A binder to this site on ClpS, the ATP-dependent Clp protease adapter protein from Rhodobacterales, must deal with nonpolar and polar chemistry side by side. Loops present phenylalanine and proline rings among aspartate, glutamine and histidine, while neighbouring helices mix methionine, leucine and phenylalanine with charged groups. An antibody Fv has to cover the former kind of surface without leaving polar groups buried and unpaired.

The target sequence is: MALPLGNTRSMLSNVTLMADRKDNDDNDVGVALDVKPKTKRPPLYKVMILNDDFTPMEFVVMVLERFFGMSHAQSFELMLTVHKKGLAVVGVYSHEIAETKVAQVMDFAQRHQHPLQCTMEKE

The starting Fv is: VH: EVQLVESGGGLVQPGGSLRLSCAASGFTFSNSAMHWVRQSPGKGLEWVARIIPDKGLTRYADSVKGRFTISADTSKNTAYLQMNSLRAEDTAIYYCSRRAGKRFQPLDYWGQGTLVTVSS VL: DIQMTQSPILLSASVGDRVTITCRASQDIYFAVAWYQQRTNGSPRLLIYSADTLESGVPSRFSGSRSGTDFTLTISSLQPEDIADYYCQQDFSYPPTFGAGTKVEIK

In silico complex, binder last:
Amino acid sequence: MALPLGNTRSMLSNVTLMADRKDNDDNDVGVALDVKPKTKRPPLYKVMILNDDFTPMEFVVMVLERFFGMSHAQSFELMLTVHKKGLAVVGVYSHEIAETKVAQVMDFAQRHQHPLQCTMEKE
Amino acid sequence: EVQLVESGGGLVQPGGSLRLSCAASGFTFSNSAMHWVRQSPGKGLEWVARIIPDKGLTRYADSVKGRFTISADTSKNTAYLQMNSLRAEDTAIYYCSRRAGKRFQPLDYWGQGTLVTVSS
Amino acid sequence: DIQMTQSPILLSASVGDRVTITCRASQDIYFAVAWYQQRTNGSPRLLIYSADTLESGVPSRFSGSRSGTDFTLTISSLQPEDIADYYCQQDFSYPPTFGAGTKVEIK
Repeated sequence: MALPLGNTRSMLSNVTLMADRKDNDDNDVGVALDVKPKTKRPPLYKVMILNDDFTPMEFVVMVLERFFGMSHAQSFELMLTVHKKGLAVVGVYSHEIAETKVAQVMDFAQRHQHPLQCTMEKE
Repeated sequence: EVQLVESGGGLVQPGGSLRLSCAASGFTFSNSAMHWVRQSPGKGLEWVARIIPDKGLTRYADSVKGRFTISADTSKNTAYLQMNSLRAEDTAIYYCSRRAGKRFQPLDYWGQGTLVTVSS
Repeated sequence: DIQMTQSPILLSASVGDRVTITCRASQDIYFAVAWYQQRTNGSPRLLIYSADTLESGVPSRFSGSRSGTDFTLTISSLQPEDIADYYCQQDFSYPPTFGAGTKVEIK
């Protein structure tokens, strides 16, 4: 049985906070002051879950709900995307937040004896 | 051809120990998860433990945690179940089975089973 | 733990009959159900996985379906070699759990 995974990209857009991006419009005092080089935005990183055939569905859904704030339905659809495509992007974050998410997922999977892999790469 | 052959069952007194073996052939052992499932007349089929051999990742049923240890030797394509502190309710036929690395396919091959009887 | 409530416990039918065995999961498990056949003195044999996918080498008279948390194994025309015990199993979460079984016999 295959389910369409139509909500995966919308979930990514909804869970991404660009914590390292500077939106400094409240400090935009004038054109010369506004062009402070702080407007260069830091690079963003995709966090991804990789397919493995041994981690149970419930665990993957739980990871997505707990660490990426997805609804149960969104988590299941994204889990099916991982299965079908081999991986899925689960969020886009600053470097530090992405590293934290990856570490949280990897530690959680290890503690529960599941081979689930989570990684990041520059967007 | 996939084959799983269990051995090591027998009669043992409560509190005793046994070690079961599951010799595997006909597939890539490291690409599989190996499971023990037991069957008794009173309780039917009951999952016991799982190992993913190449990573050494193990899971146990609550009823056997702390008493049973699943292990694998990939050089011998063999999974083991060390059973300690055996109880009468552990009496069952013990099957080994594999979960192949295929999408959502659970236990696709089962051995013939080995009988463990725990009785005074 | 997820309970799999299987019914009936015993099913008597004639050769050629349509046979239906049901399992109800105690929670939503999506399609994560397998069905097994076990003949007398035999080991379990996988018939159906993912609720409705027929395992290779299994006769096409076997089929599976899902409606919510209710799962069904159907034998469209019972054959003498189908005398066996049948079990459902959820594969959604640990521990994997099995139904209590259905004995199918020829009357």

All structures and changes in binding described here are computed, not measured. Numbering runs sequentially along each chain, and residues without a VH or VL label belong to the target. Each variant is built on, and compared with, the working design, which is initially the starting Fv.

It seems that VH R99D + VL F31S is strongly unfavorable to predicted binding. In the working design, VH Arg99 hydrogen-bonds to the Asp53 backbone and rests against Phe54, while VL Phe31 covers Met57 and Leu80. The variant cannot be placed reliably on the target, so what the new side chains do is unknown. Neither mutation is kept.

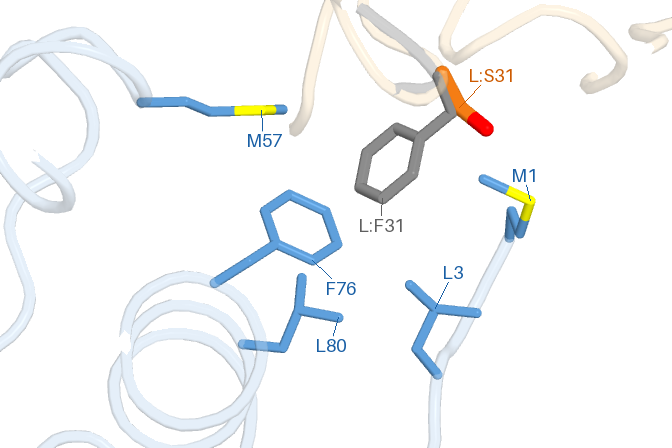
VL F31S overlaid on the earlier pose near Met57, Phe76 and Leu80, with the old side chain gray, the new one orange and target residues blue. Throughout, dashed lines are the polar contacts of just the one model drawn; the text counts only contacts that most of the models share.

With VH L57I + VL S93K in place, the Fv is predicted to bind much more loosely. VH Leu57 lies across Gln113, His114 and Pro115, whereas isoleucine misses His114. Gln113 also loses its hydrogen bond to the VH Thr58 backbone and its contact with VH Arg59, suggesting that β-branching fits this loop poorly. VL Lys93 touches Glu58, as serine does, but forms no salt bridge. The pair is discarded.

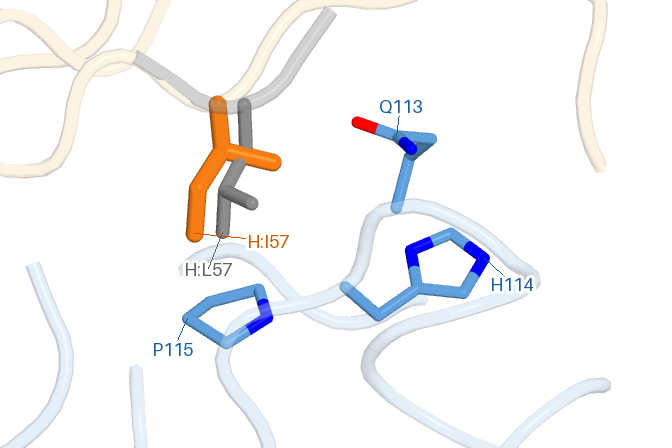
VH L57I beside Gln113, His114 and Pro115.

There is reason to expect that VH L57A + VL Y30L makes binding far weaker, and it is not retained. Alanine removes most of the side chain covering Gln113 to Pro115. Leucine removes the phenol with which VL Tyr30 hydrogen-bonds to His72 and meets Phe76. Either loss could matter, but no dependable structure emerges to distinguish them.

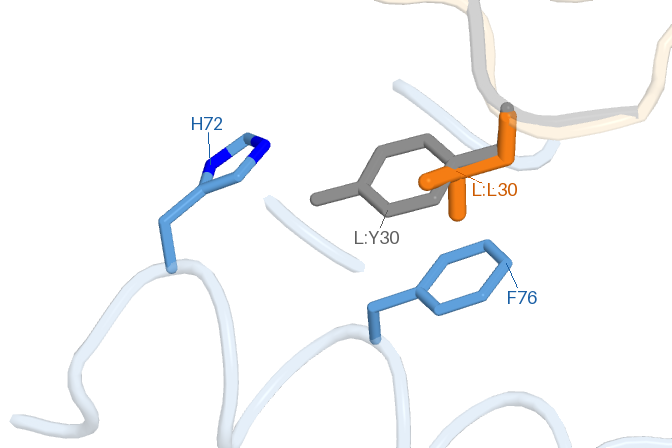
VL Y30L overlaid on the earlier pose near His72 and Phe76.

Under VL F31I + VL S93H, predicted affinity falls steeply. VL Ile31 does not sustain the contacts of phenylalanine with Met57 and Leu80, although VL His93 adds a hydrogen bond to Glu58. VH Gln105 engages Asp53 and Phe54, while VH Arg99 and VH Arg103 lose their bonds to the backbones of Asp53 and His83, respectively. The gains apparently do not offset the losses, and the working design stands.

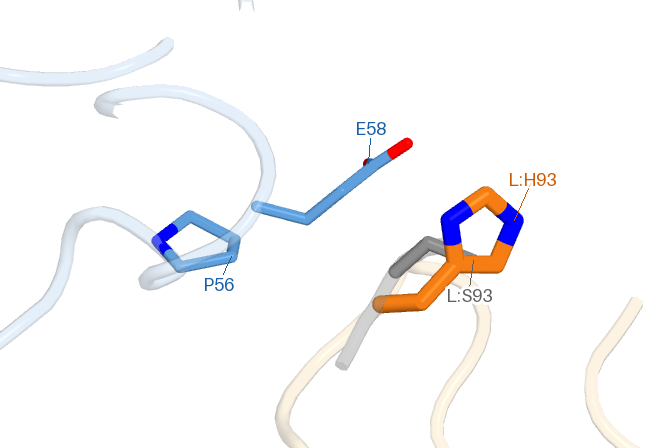
VL S93H beside Pro56 and Glu58.

VH G101M + VH K102Y appears unfavorable to modelled binding and is set aside. Both CDR-H3 positions only graze Asp53 before and after, and VH Met101 gives up the glycine's faint contact with Phe54. These contacts explain little. Loss of glycine flexibility, or of a positive charge near Asp53, may contribute.

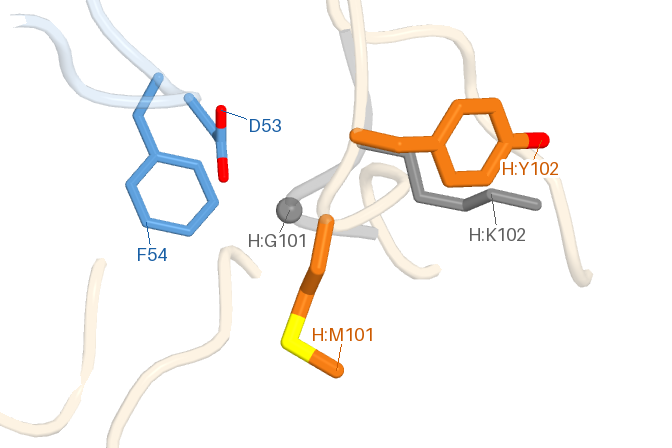
VH G101M + VH K102Y near Asp53 and Phe54.

Once VH L57W + VH G101K is introduced, the Fv is expected to bind far more loosely. Tryptophan reaches Gln113, His114 and Pro115 just as leucine does, but VH Lys55 loses its hold on Pro115, perhaps because the indole crowds it. VH Lys101 remains as marginal to Asp53 and Phe54 as glycine. Neither is carried forward.

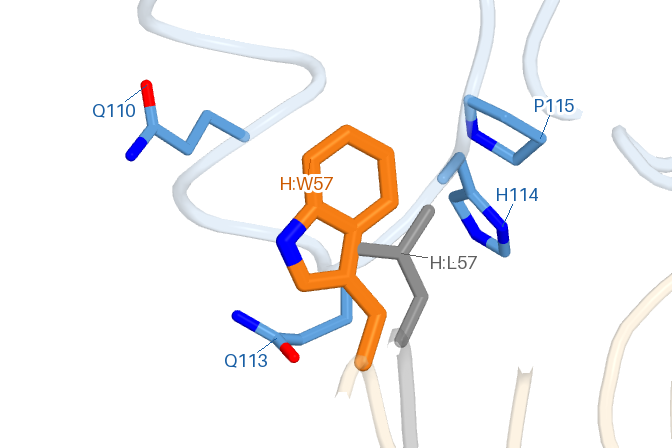
VH L57W beside Gln110, Gln113, His114 and Pro115.

The expectation for VH I52Y + VH G56D is much weaker binding. Tyrosine preserves the contacts of VH Ile52 with Phe54 and Pro115, and VH position 56 still only brushes Gln113. However, VH Lys55 leaves Pro115, and VH Arg103 loses its bond to the His83 backbone. A larger ring or a replaced glycine may distort CDR-H2. The working design is unchanged.

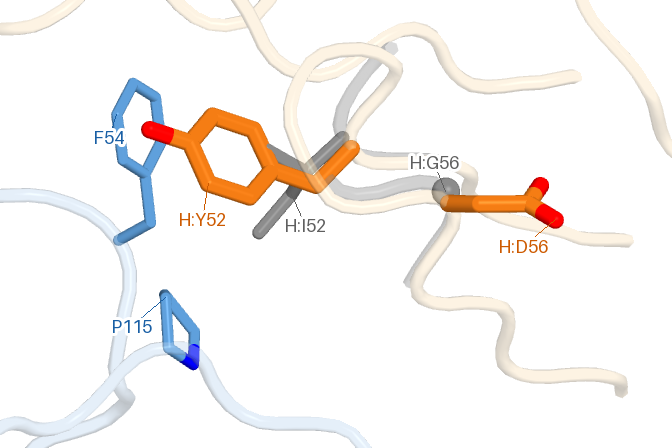
VH I52Y + VH G56D with Phe54 and Pro115.

Under VH R99D + VL F92Y, predicted affinity holds roughly steady, though the Fv shifts on the target. VH Asp99 still touches Phe54 but lacks arginine's bond to the Asp53 backbone. VL Tyr92 lies against Met57 and Glu58 as phenylalanine does, with backbone hydrogen bonding now only to Glu58. VH R99D is therefore tolerable in this pairing, and its earlier result probably depends on context. With no gain, the variant is not adopted.

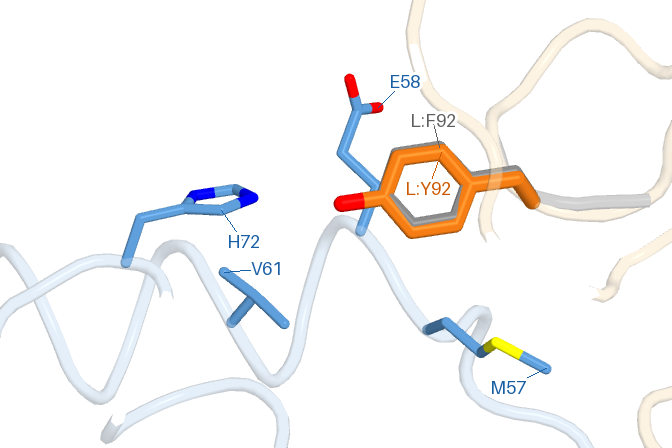
VL F92Y among Met57, Glu58, Val61 and His72.

It seems that VH L57N + VL Y30R is highly unfavorable to predicted binding. Asparagine puts an amide where leucine covers Gln113 to Pro115, and arginine puts a flexible cation where tyrosine meets His72 and Phe76. The complex has no reliable arrangement, and since both positions again change together, neither can be singled out. Both mutations are dropped.

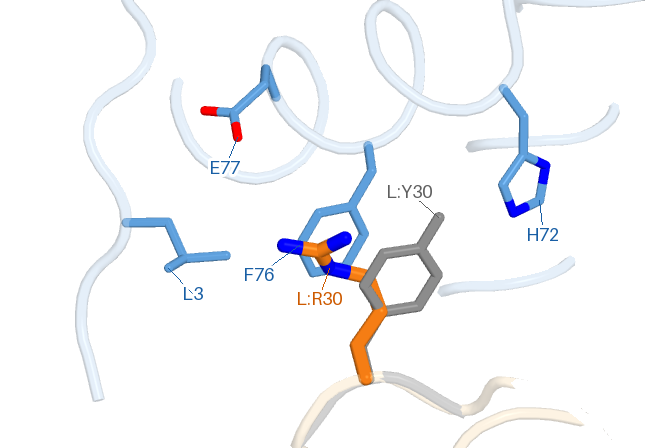
VL Y30R overlaid on the earlier pose near His72, Phe76 and Glu77.

With VH N31S + VL F31D in place, the Fv is predicted to bind more tightly. VH Ser31 skims Phe54, as asparagine does. VL Asp31 gives up the packing on Met57 and Leu80 and merely brushes Met57. Nearby, VL Asp28 now meets Phe76 and VL Tyr30 hydrogen-bonds to Lys84, while VH Arg103 stops packing against His83 and VH Phe104 against Met57.

The benefit may come from CDR-L1 settling differently against the helices, although neither mutation is isolated. An aromatic ring at VL position 31 is evidently dispensable, yet the serine and isoleucine variants suggest that its removal alone is not enough. This variant becomes the working design.

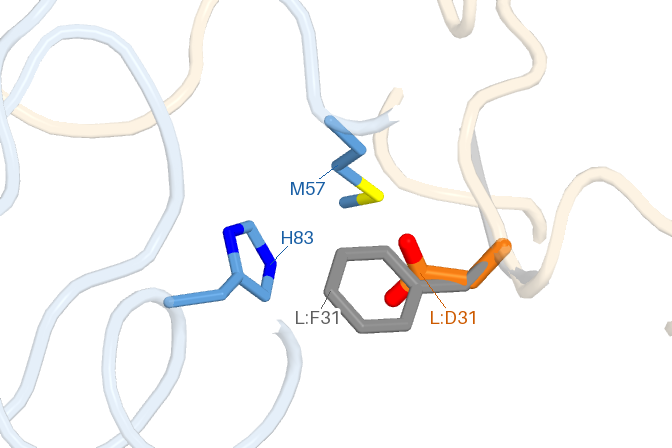
VL F31D near Met57 and His83, with the earlier Fv overlaid on the new pose.

There is reason to expect that VH G101V + VH R103L makes binding much weaker. Both original residues are peripheral to Asp53, whereas VH Val101 presses against it and VH Leu103 reaches His83. The Fv moves, bringing VH Phe104 onto Met57 and VH Gln105 onto Phe54 but taking VL Asp28 off Phe76. Nonpolar bulk beside an aspartate, or a stiffer loop, may cost more than the added packing returns. The pair is not kept.

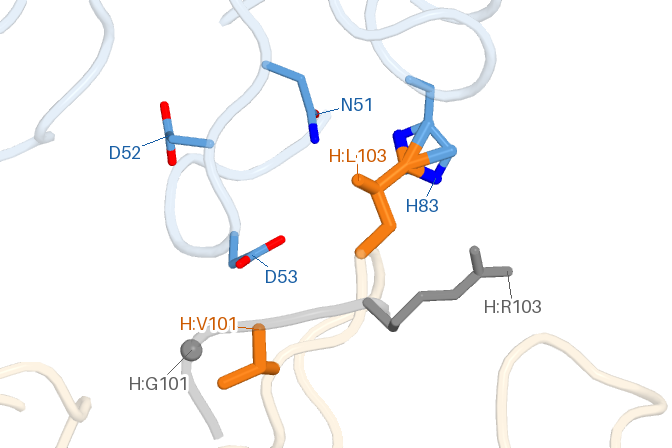
VH R103L + VH G101V near Asp53 and His83, with the earlier Fv overlaid on the new pose.

Under VH K55T + VH R59N, computed affinity is about level. Threonine loses the lysine's contact with Pro115. Asparagine keeps the arginine's hydrogen bond to the His112 backbone, but not its packing on Gln113 or its bond to His114. Those lost contacts thus appear to contribute little, which also cautions against blaming the earlier declines on VH Lys55 alone. The working design stays as it is.

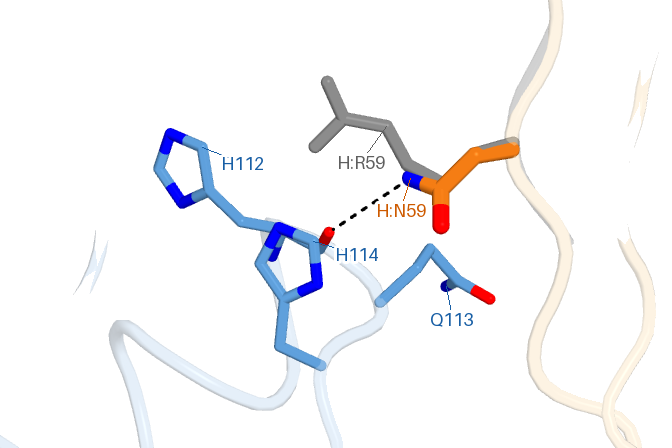
VH R59N beside His112, Gln113 and His114.

VH L57T + VH A100T appears strongly unfavorable to modelled binding. VH Thr57 retains Gln113 but loses His114 and Pro115, while VH Thr100, like alanine, hardly reaches Asp53 and Phe54. The shorter, more polar side chain at VH position 57 is the likelier cause, and the variant is set aside.

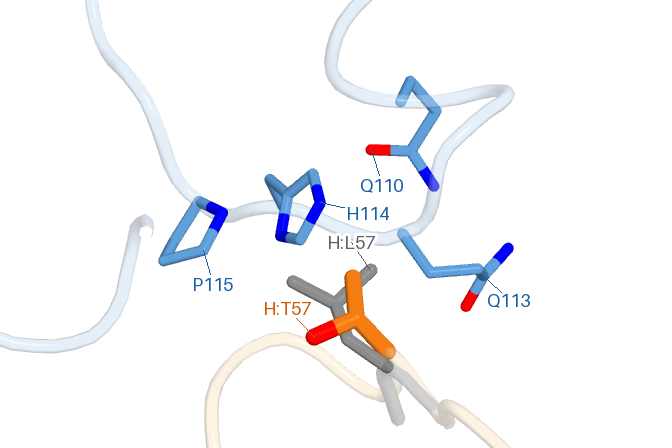
VH L57T beside Gln110, Gln113, His114 and Pro115.

Once VH F104Y + VH P106G is introduced, the Fv is expected to bind more tightly. Neither position holds a lasting contact with the target before or after, so direct contacts do not explain the gain. Replacing proline with glycine may let CDR-H3 relax, but the added hydroxyl could also matter. Both mutations are carried forward.

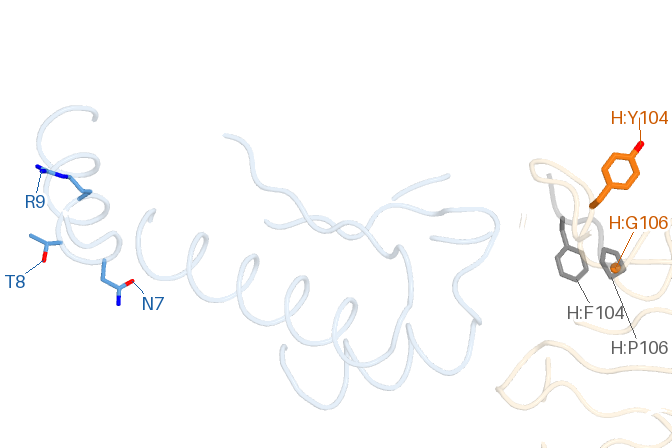
VH F104Y + VH P106G with Asn7, Thr8 and Arg9.

This last variant is the best design overall. It carries VH N31S + VH F104Y + VH P106G + VL F31D, has a confidently modelled interface, and is predicted to bind better than the starting Fv.

Its sequence is: VH: EVQLVESGGGLVQPGGSLRLSCAASGFTFSSSAMHWVRQSPGKGLEWVARIIPDKGLTRYADSVKGRFTISADTSKNTAYLQMNSLRAEDTAIYYCSRRAGKRYQGLDYWGQGTLVTVSS VL: DIQMTQSPILLSASVGDRVTITCRASQDIYDAVAWYQQRTNGSPRLLIYSADTLESGVPSRFSGSRSGTDFTLTISSLQPEDIADYYCQQDFSYPPTFGAGTKVEIK

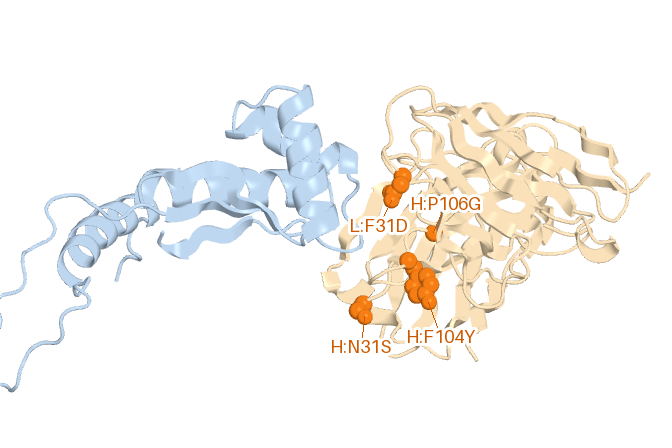
The final complex, with the target pale blue, the Fv pale orange and side chains that differ from the start as orange spheres.

On the target's loops, the predictions favor moderately sized nonpolar side chains: VH Ala33 and VH Ile52 against Phe54, and VH Leu57 across Gln113, His114 and Pro115. Hydrogen bonds surround this packing, from VH Arg50 and VH Thr58 to Gln113, from VH Arg59 to His112 and His114, and from VH Arg99 and the VH Lys102 backbone to Asp53. VH positions 55, 59 and 99 appear to allow some variation.

On the helical side, they favor aromatic rings. VL Tyr30 spans Met57, Phe76, Leu80 and Lys84, VL Phe92 combines packing with backbone bonds to Met57 and Glu58, and VL Tyr94 covers Pro56 and His114. Small polar residues accompany them: VL Asp28 at Phe76, VL Ser93 at Glu58, and aspartate at VL position 31.

The predictions argue against replacing VH Leu57, VH Gly101 or VL Tyr30, and against enlarging VH Ile52 or VL Ser93, although each such mutation is seen only alongside another. They favor preserving this snug fit over adding bulk to gain contacts.